Reading a nanobody's interface with a UspA domain

A proline follows a leucine on a strand in the middle of this binding site, with helices and loops around it. The target is a UspA domain-containing protein from Bacteria candidate phyla, and the binder is a nanobody.

Target: MFQKILIANDGSDCAFKALRAAVKLARRSGAELHQLSVEEHLPHYAATVGEVIEKQLEDQRYFEKVAEESKQIAADESVRLTCHILPGHEVETVVRFAEENHFDLLVIGHKGHSKIWPFHMGSTASKIADHVKCSLLIVQ

Starting nanobody: QVQLQESGGGLVQAGGSLRLSCAVSGISFIYAQMYWYRQAPGKQRELVAIIDTIGDTKYADSAKGRFTISRDNTKNTVYLQMDNLKPEDTAVYYCNAYINLKHYWGQGTQVTVSS

Computed backbone of the complex, before any changes:
């Protein structure tokens, strides 16, 4: 059914829960599994190029650890995981990457709480759902 | 196989202008954050300008108001327009691409500003 799966992972607990689900799907189906982490583009509040570089070094360390943990989780299920870490705007980068690389399933995490609804998606997840053109799996 | 090829350097008199170009191949340019660095003789390489994947820019204080970074995603090319050049701007200018946690460097192009 699905042959090429993308999991968006920002390092949150919700994203790792989604990764574990995506890994199990890929294990059962034999699908190609990729992970995308989006490194923030230029910080809005950075006044100098030096502040941009400092932020970038912090992000590099952070996303290296996310990718390392993700590969271990996949390896524990004998699934190959290809990790991509791209600078850009989170929603635009995820949607564009999924379309241009012909993914047929995008997996994302969901932050569930509600005062009005049983579940309330995060702002990023809601915007991805509005724009993505492939199948979407939201993991709670 | 990643290649960054700078061009447009040369000798110019103070107050003049130059436009540098950097053609990029071997990576997905639209996902790369692009930089111009420079290195004067005997000095450390310093960042001059940044342009991100959506076109937002930042400049070093020495470049603000005089230099403009831009990109053309249809040509996989980043530019540095340098106006009102000063002898202090004399350096080798390097193009740099950042994607997938890696920095890729060009060979550099010499800019020499005479008084």
């Amino acid at each position: 059914m699905f042959q090429k799966i993308l999991i968006a992972n920002d390092g949150s607990d919700c994203a790792f829960k989604a990764l574990r689900a995506a890994v199990k799907l890929a294990r059962r189906s034999g699908a190609e599994l990729h992970q995308l982490s989006v490194e923030e583009h230029l910080p809005h509040y950075a006044a100098t190029v030096g502040e941009v570089i400092e932020k970038q070094l912090e992000d590099q360390r952070y996303f290296e650890k996310v990718a390392e943990e993700s590969k271990q989780i996949a390896a524990d299920e004998s699934v190959r995981l290809t990790c991509h870490i791209l600078p850009g705007h989170e929603v635009e980068t995820v949607v564009r990457f999924a379309e241009e690389n012909h993914f047929d399933l995008l997996v994302i995490g969901h932050k569930g709480h509600s005062k009005i609804w049983p579940f309330h998606m995060g702002s990023t997840a809601s915007k991805i759902a509005d724009h993505v053109k492939c199948s979407l799996l939201i993991v709670q | 196989q990643v290649q960054l090829q700078e061009s447009g350097g040369g000798l110019v008199q103070a107050g003049g202008s130059l436009r540098l170009s950097c053609a990029v191949s071997g990576i997905s340019f639209i996902y790369a954050q692009m930089y111009w660095y420079r290195q004067a003789p005997g000095k450390q390489r310093e960042l001059v300008a940044i342009i991100d994947t959506i076109g937002d820019t930042k400049y070093a204080d020495s470049a603000k108001g005089r230099f403009t970074i831009s990109r053309d995603n249809t040509k996989n090319t980043v530019y540095l327009q340098m106006d009102n050049l000063k002898p202090e701007d004399t350096a080798v200018y390097y193009c740099n691409a950042y994607i997938n946690l890696k920095h890729y460097w060009g060979q550099g192009t010499q800019v020499t500003v005479s008084s």

All structures and binding outcomes here come from computation, and none is measured. Numbering runs sequentially along each chain rather than by an antibody scheme. Each round mutates the parent, the best binder so far.

1. Does Y35P/Y98F/I99G carry a predicted binding penalty? Yes, a large one. In the parent, CDR1's Y35 hydrogen-bonds to target Q56, and CDR3's Y98 to target E39, while I99 only grazes target L86. The mutations remove both hydroxyls and may disturb the backbone. No reliable pose emerges, and the blame cannot be divided.

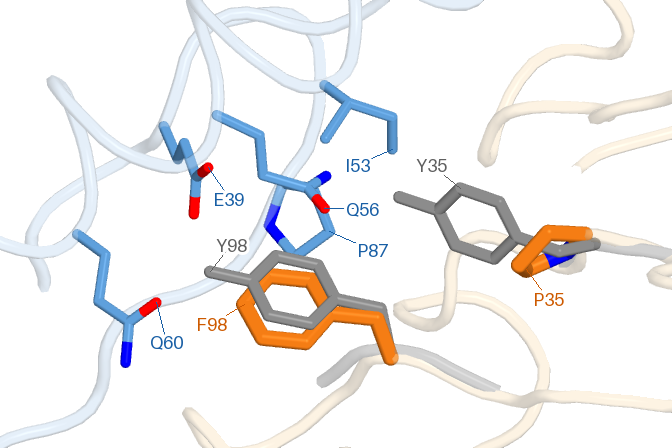
Y98F and Y35P laid onto the parent's pose near target E39, Q56 and P87, with old side chains gray, new ones orange and target residues blue. Dashes in these pictures mark polar contacts in a single prediction; the text goes by what most predictions agree on, which may be fewer bonds.

2. After Y98G alone, does predicted binding go down? Yes, sharply, and the model cannot place the binder with confidence. Besides its hydrogen bond, Y98 packs against target E39, Q56 and P87. Glycine offers neither ring nor hydroxyl, so the tyrosine appears to be an anchor.

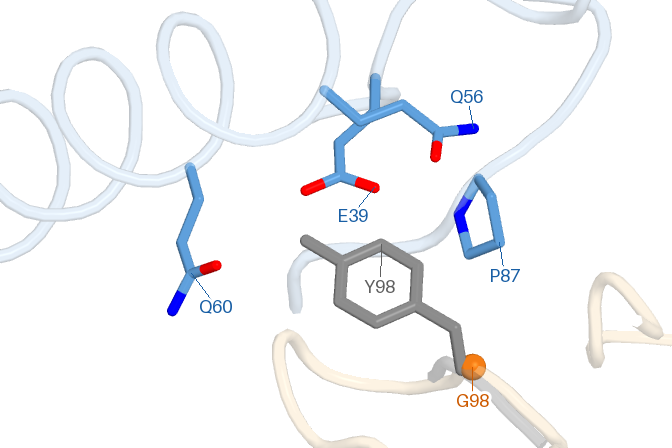
Y98G beside target E39, Q56, Q60 and P87.

3. Is Y31R/D52P/Y98R predicted to bind better or worse than the parent? Far worse, with no dependable pose. CDR1's Y31 rests on target L86 and F97, and CDR2's D52 hydrogen-bonds to target H41. Both are replaced along with Y98, and any of these losses could matter.

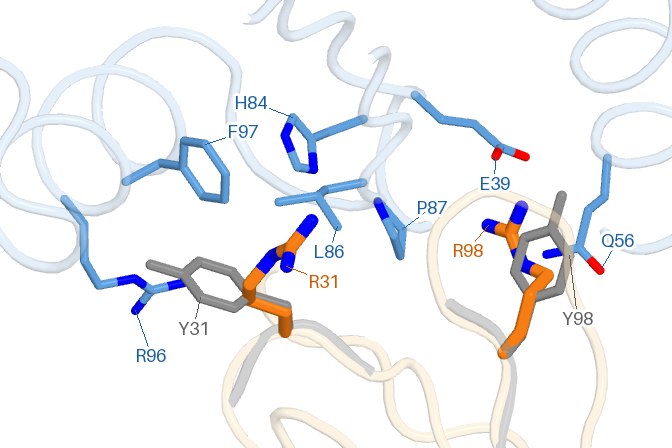
Y98R and Y31R laid onto the parent's pose near target E39, P87, L86 and F97.

4. Is there a predicted cost to D52T/Y98V/L101H? Yes, a heavy one, and the pose is again uncertain. Valine lacks Y98's reach and hydroxyl, threonine removes D52's charge, and histidine replaces a CDR3 leucine lying against target Q60, E64 and I85. Their effects cannot be separated.

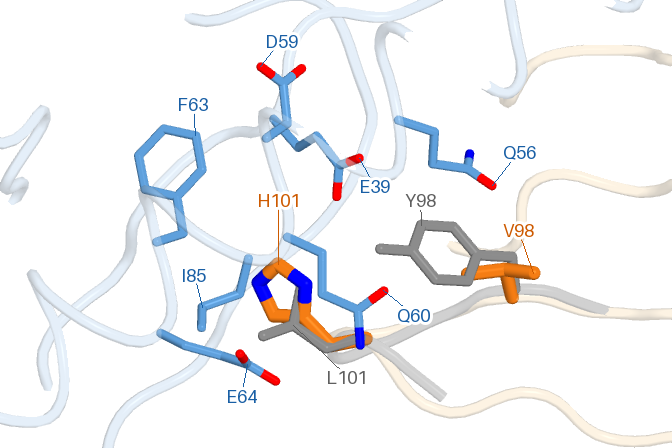
L101H and Y98V laid onto the parent's pose near target E39, Q60, E64 and I85.

5. With Y31K, does modelled binding fall? Yes, steeply, leaving no trustworthy pose. Y31 hydrogen-bonds to target E100, which might also welcome a lysine. However, a flexible, charged chain probably cannot replace the ring against target L86 and F97.

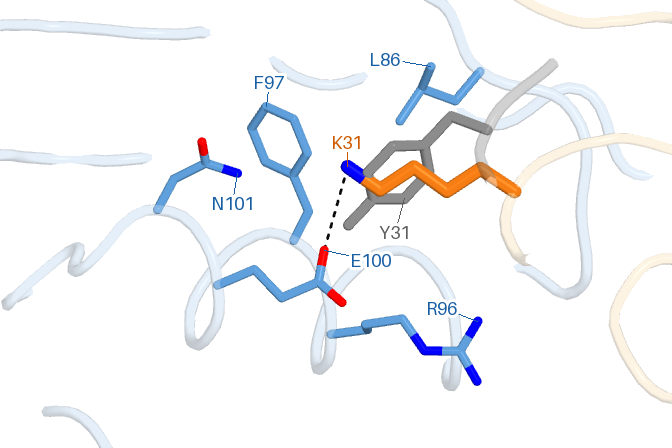
Y31K near target L86, R96, F97 and E100.

6. Does Y31F leave predicted binding better or worse? Better, and it becomes the parent. The hydrogen bond to target E100 goes, but F31 packs against target L86, R96, F97 and E100, and binder I30 now also meets E100. The ring seems to matter more than the hydroxyl.

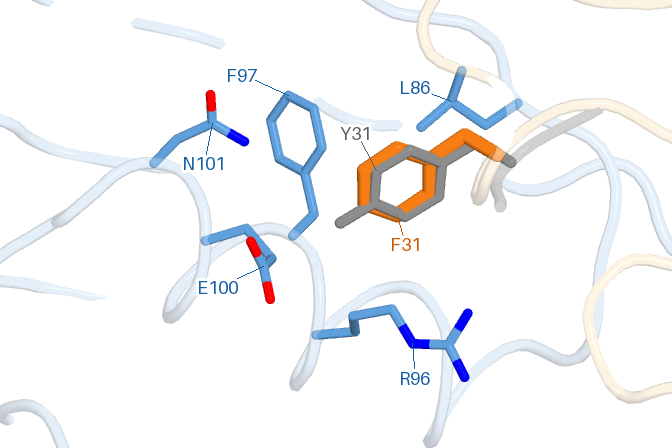
Y31F among target L86, R96, F97 and E100.

7. Any predicted penalty from N100Y? None; it is a gain, and it is carried forward. This CDR3 position keeps its backbone-to-backbone hydrogen bond with target I85, while the new ring lies against target H84 and L86. Covering more of that strand plausibly explains the improvement.

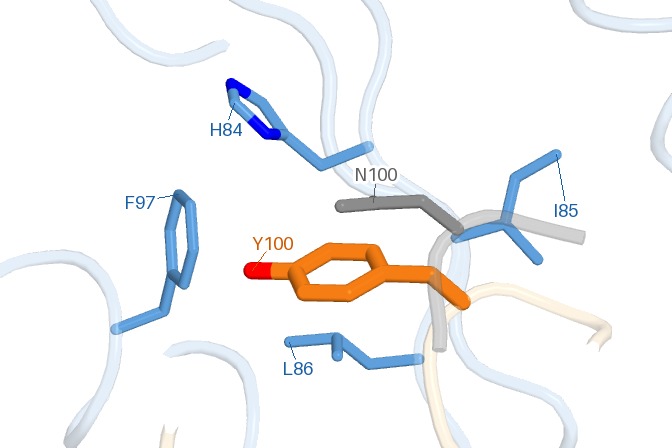
N100Y alongside target H84, I85 and L86.

8. Following I30R/Q33I/Y100N, does computed binding drop? Yes, greatly. In CDR1, R30 forms a salt bridge with target E100 but sits near the like charge of target R96, and I33 touches target L42 and P87 as glutamine did. Binder N100 gives up the packing just gained, and CDR2 loses contacts with target H89 and E92. Undoing round 7 probably contributes.

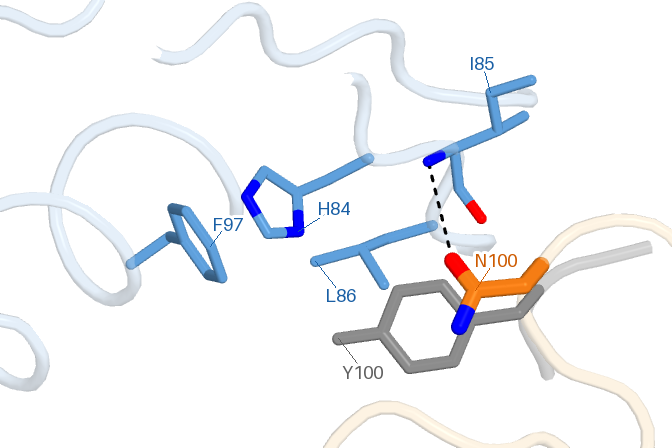
Y100N next to target H84, I85 and L86.

9. Is predicted binding better or worse with L101F? Much worse. The phenylalanine still meets target Q60 and I85, but trades E64 for E39 and D59. A bulky ring may fit poorly beside these acidic residues, one of which partners binder Y98.

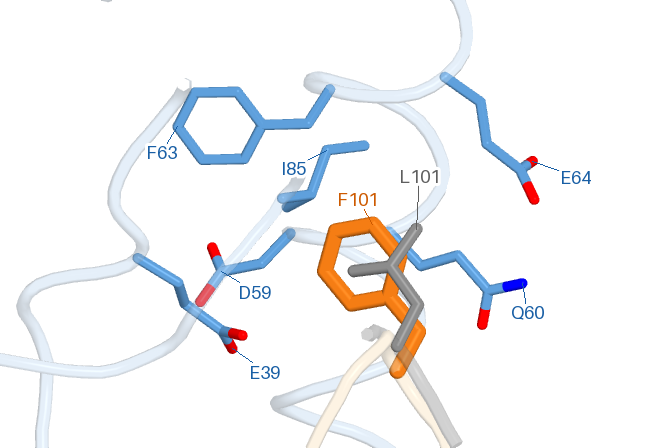
L101F among target E39, D59, Q60, E64 and I85.

10. Does D56E bring a predicted penalty? Yes, a clear one. This CDR2 aspartate only brushes target H89, and glutamate adds a faint touch on L42. Elsewhere, contacts with target V49, V52 and Q56 are reshuffled. The local contacts do not explain the decline.

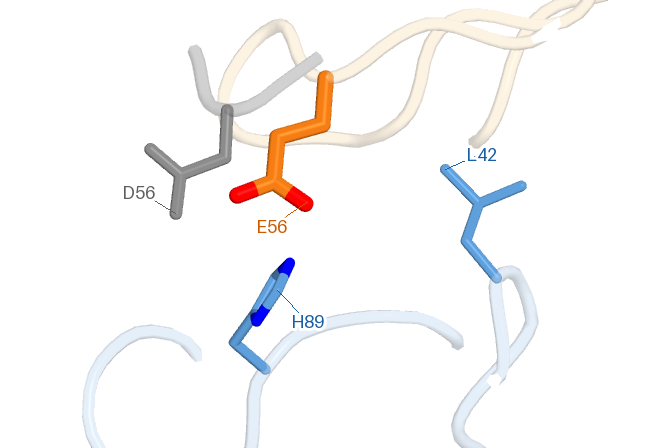
D56E near target L42 and H89.

11. After D52Y/T53D/L101R, does predicted binding go down? Yes, a long way. Binder R101 gains a salt bridge with target E64, and binder D53 hydrogen-bonds to target T93 and R96, but Y52 lacks the aspartate's hydrogen bond, in this parent made to target H89. That loss, or the cost of burying new charges, may outweigh the additions.

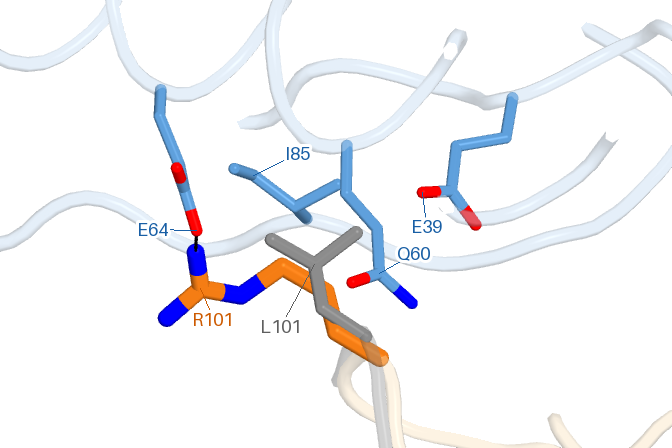
L101R beside target E39, Q60, E64 and I85.

12. Is I30S/D56E/H103N expected to bind better or worse than the parent? Far better, and all three mutations are kept. S30 gives up packing on target E100 but adds a hydrogen bond to target R96, alongside the existing backbone one. CDR3's N103 hydrogen-bonds to target Q56, where histidine only packed. Binder E56 still just skims target H89 and was unfavorable alone, so the gain probably comes from one or both of the small polar residues.

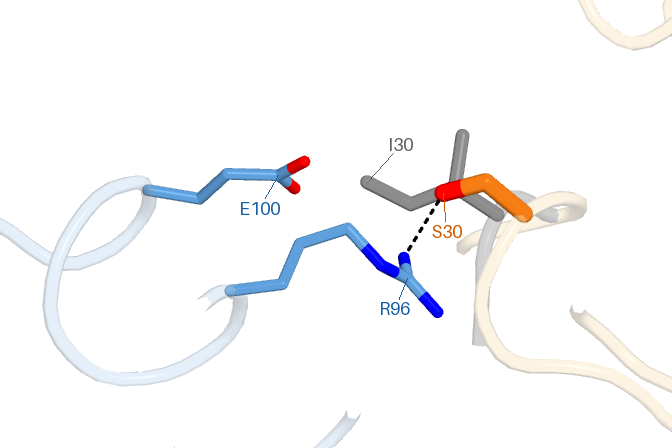
I30S near target R96 and E100.

13. Any predicted cost from Y35W/D52F/N103H? Yes, a large one, and the pose shifts. All three positions lose hydrogen bonds: 35 and 103 to target Q56, and 52 to target H89. Framework residues Y37 and R45 also let go of target V49. The larger rings may push the binder out of register.

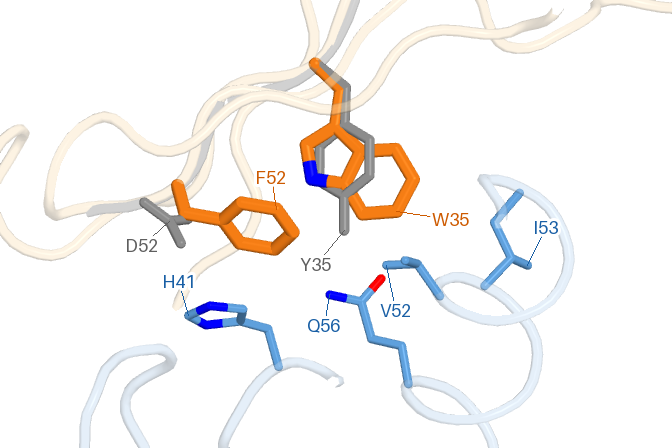
Y35W and D52F, with the parent laid onto the new pose, near target H41, V52, I53 and Q56.

14. With F31Q, does modelled binding decline? Yes, severely. F31 packs against target L86, T93, R96, F97 and E100, whereas glutamine keeps only L86. Binder S30 also loses a hydrogen bond to target R96. As with lysine, a flexible polar chain seems a poor substitute for the ring.

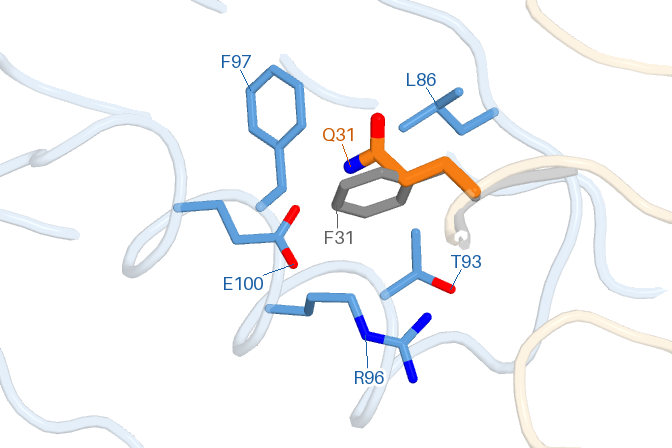
F31Q among target L86, T93, R96, F97 and E100.

15. Does F31Q/I54L/Y98Q leave predicted binding better or worse? Far worse, with no convincing pose. The rings at 31 and 98 both disappear, and CDR2's I54, which rests on target H89 and E92, changes shape. F31Q is damaging by itself, so little can be concluded about I54L.

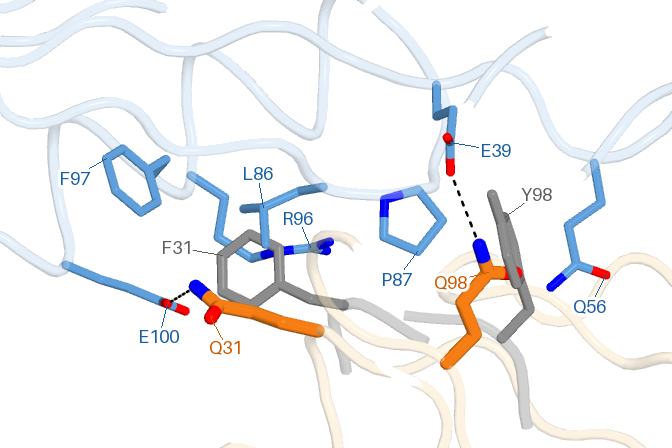
F31Q and Y98Q near target E39, Q56, L86, P87 and F97.

16. Is there a predicted penalty for E56S/I99V/Y100N? Yes, a clear one. Binder S56 makes no lasting contact, and V99 and N100 only skim target L86, against which both earlier side chains packed. Thinner coverage of that leucine is a likely cause, though no mutation is isolated.

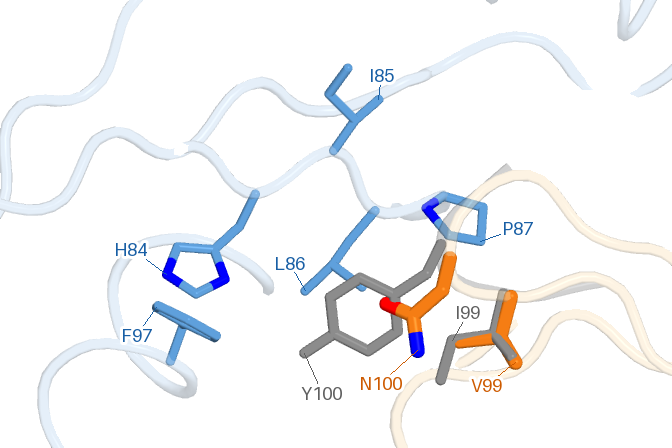
Y100N and I99V along target H84, I85, L86 and P87.

The best design comes from round 12 and carries I30S/Y31F/D56E/N100Y/H103N. It is predicted to bind far better than the start, with a confidently modelled interface.

Final nanobody: QVQLQESGGGLVQAGGSLRLSCAVSGISFSFAQMYWYRQAPGKQRELVAIIDTIGETKYADSAKGRFTISRDNTKNTVYLQMDNLKPEDTAVYYCNAYIYLKNYWGQGTQVTVSS

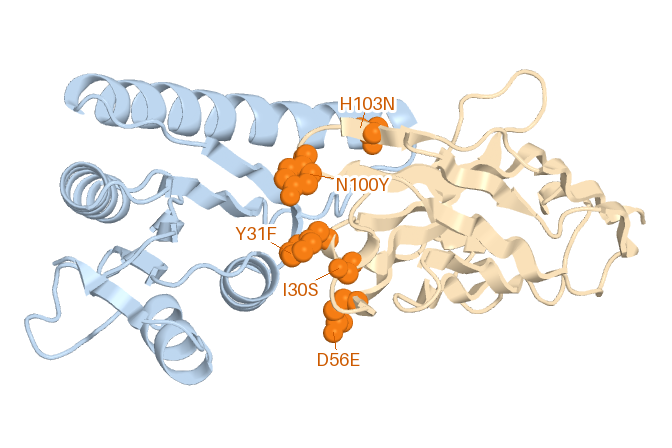
The final complex, with the target pale blue, the binder pale orange and side chains that differ from the start as orange spheres.

The predictions favor three aromatic side chains on the binder: phenylalanine at 31 against target L86 and F97, tyrosine at 98 reaching target E39, Q56 and P87, and tyrosine at 100 covering target L86 beside binder I99. At 101 they favor leucine, lying against target Q60, E64 and I85.

Around that core, the best model uses small polar residues: serine at 30 for target R96, aspartate at 52 for target H89, and asparagine at 103, which joins binder Y35 in hydrogen-bonding to target Q56. These preferences are less certain, because they are only tested in combination. Framework residues Y37, R45 and W105 enclose target V49.

The predictions argue against flexible polar or charged chains at 31, replacing Y98, and phenylalanine at 101. Variants with an aromatic residue at 52 or a new salt bridge at 30 or 101 also fare poorly, though always alongside other mutations.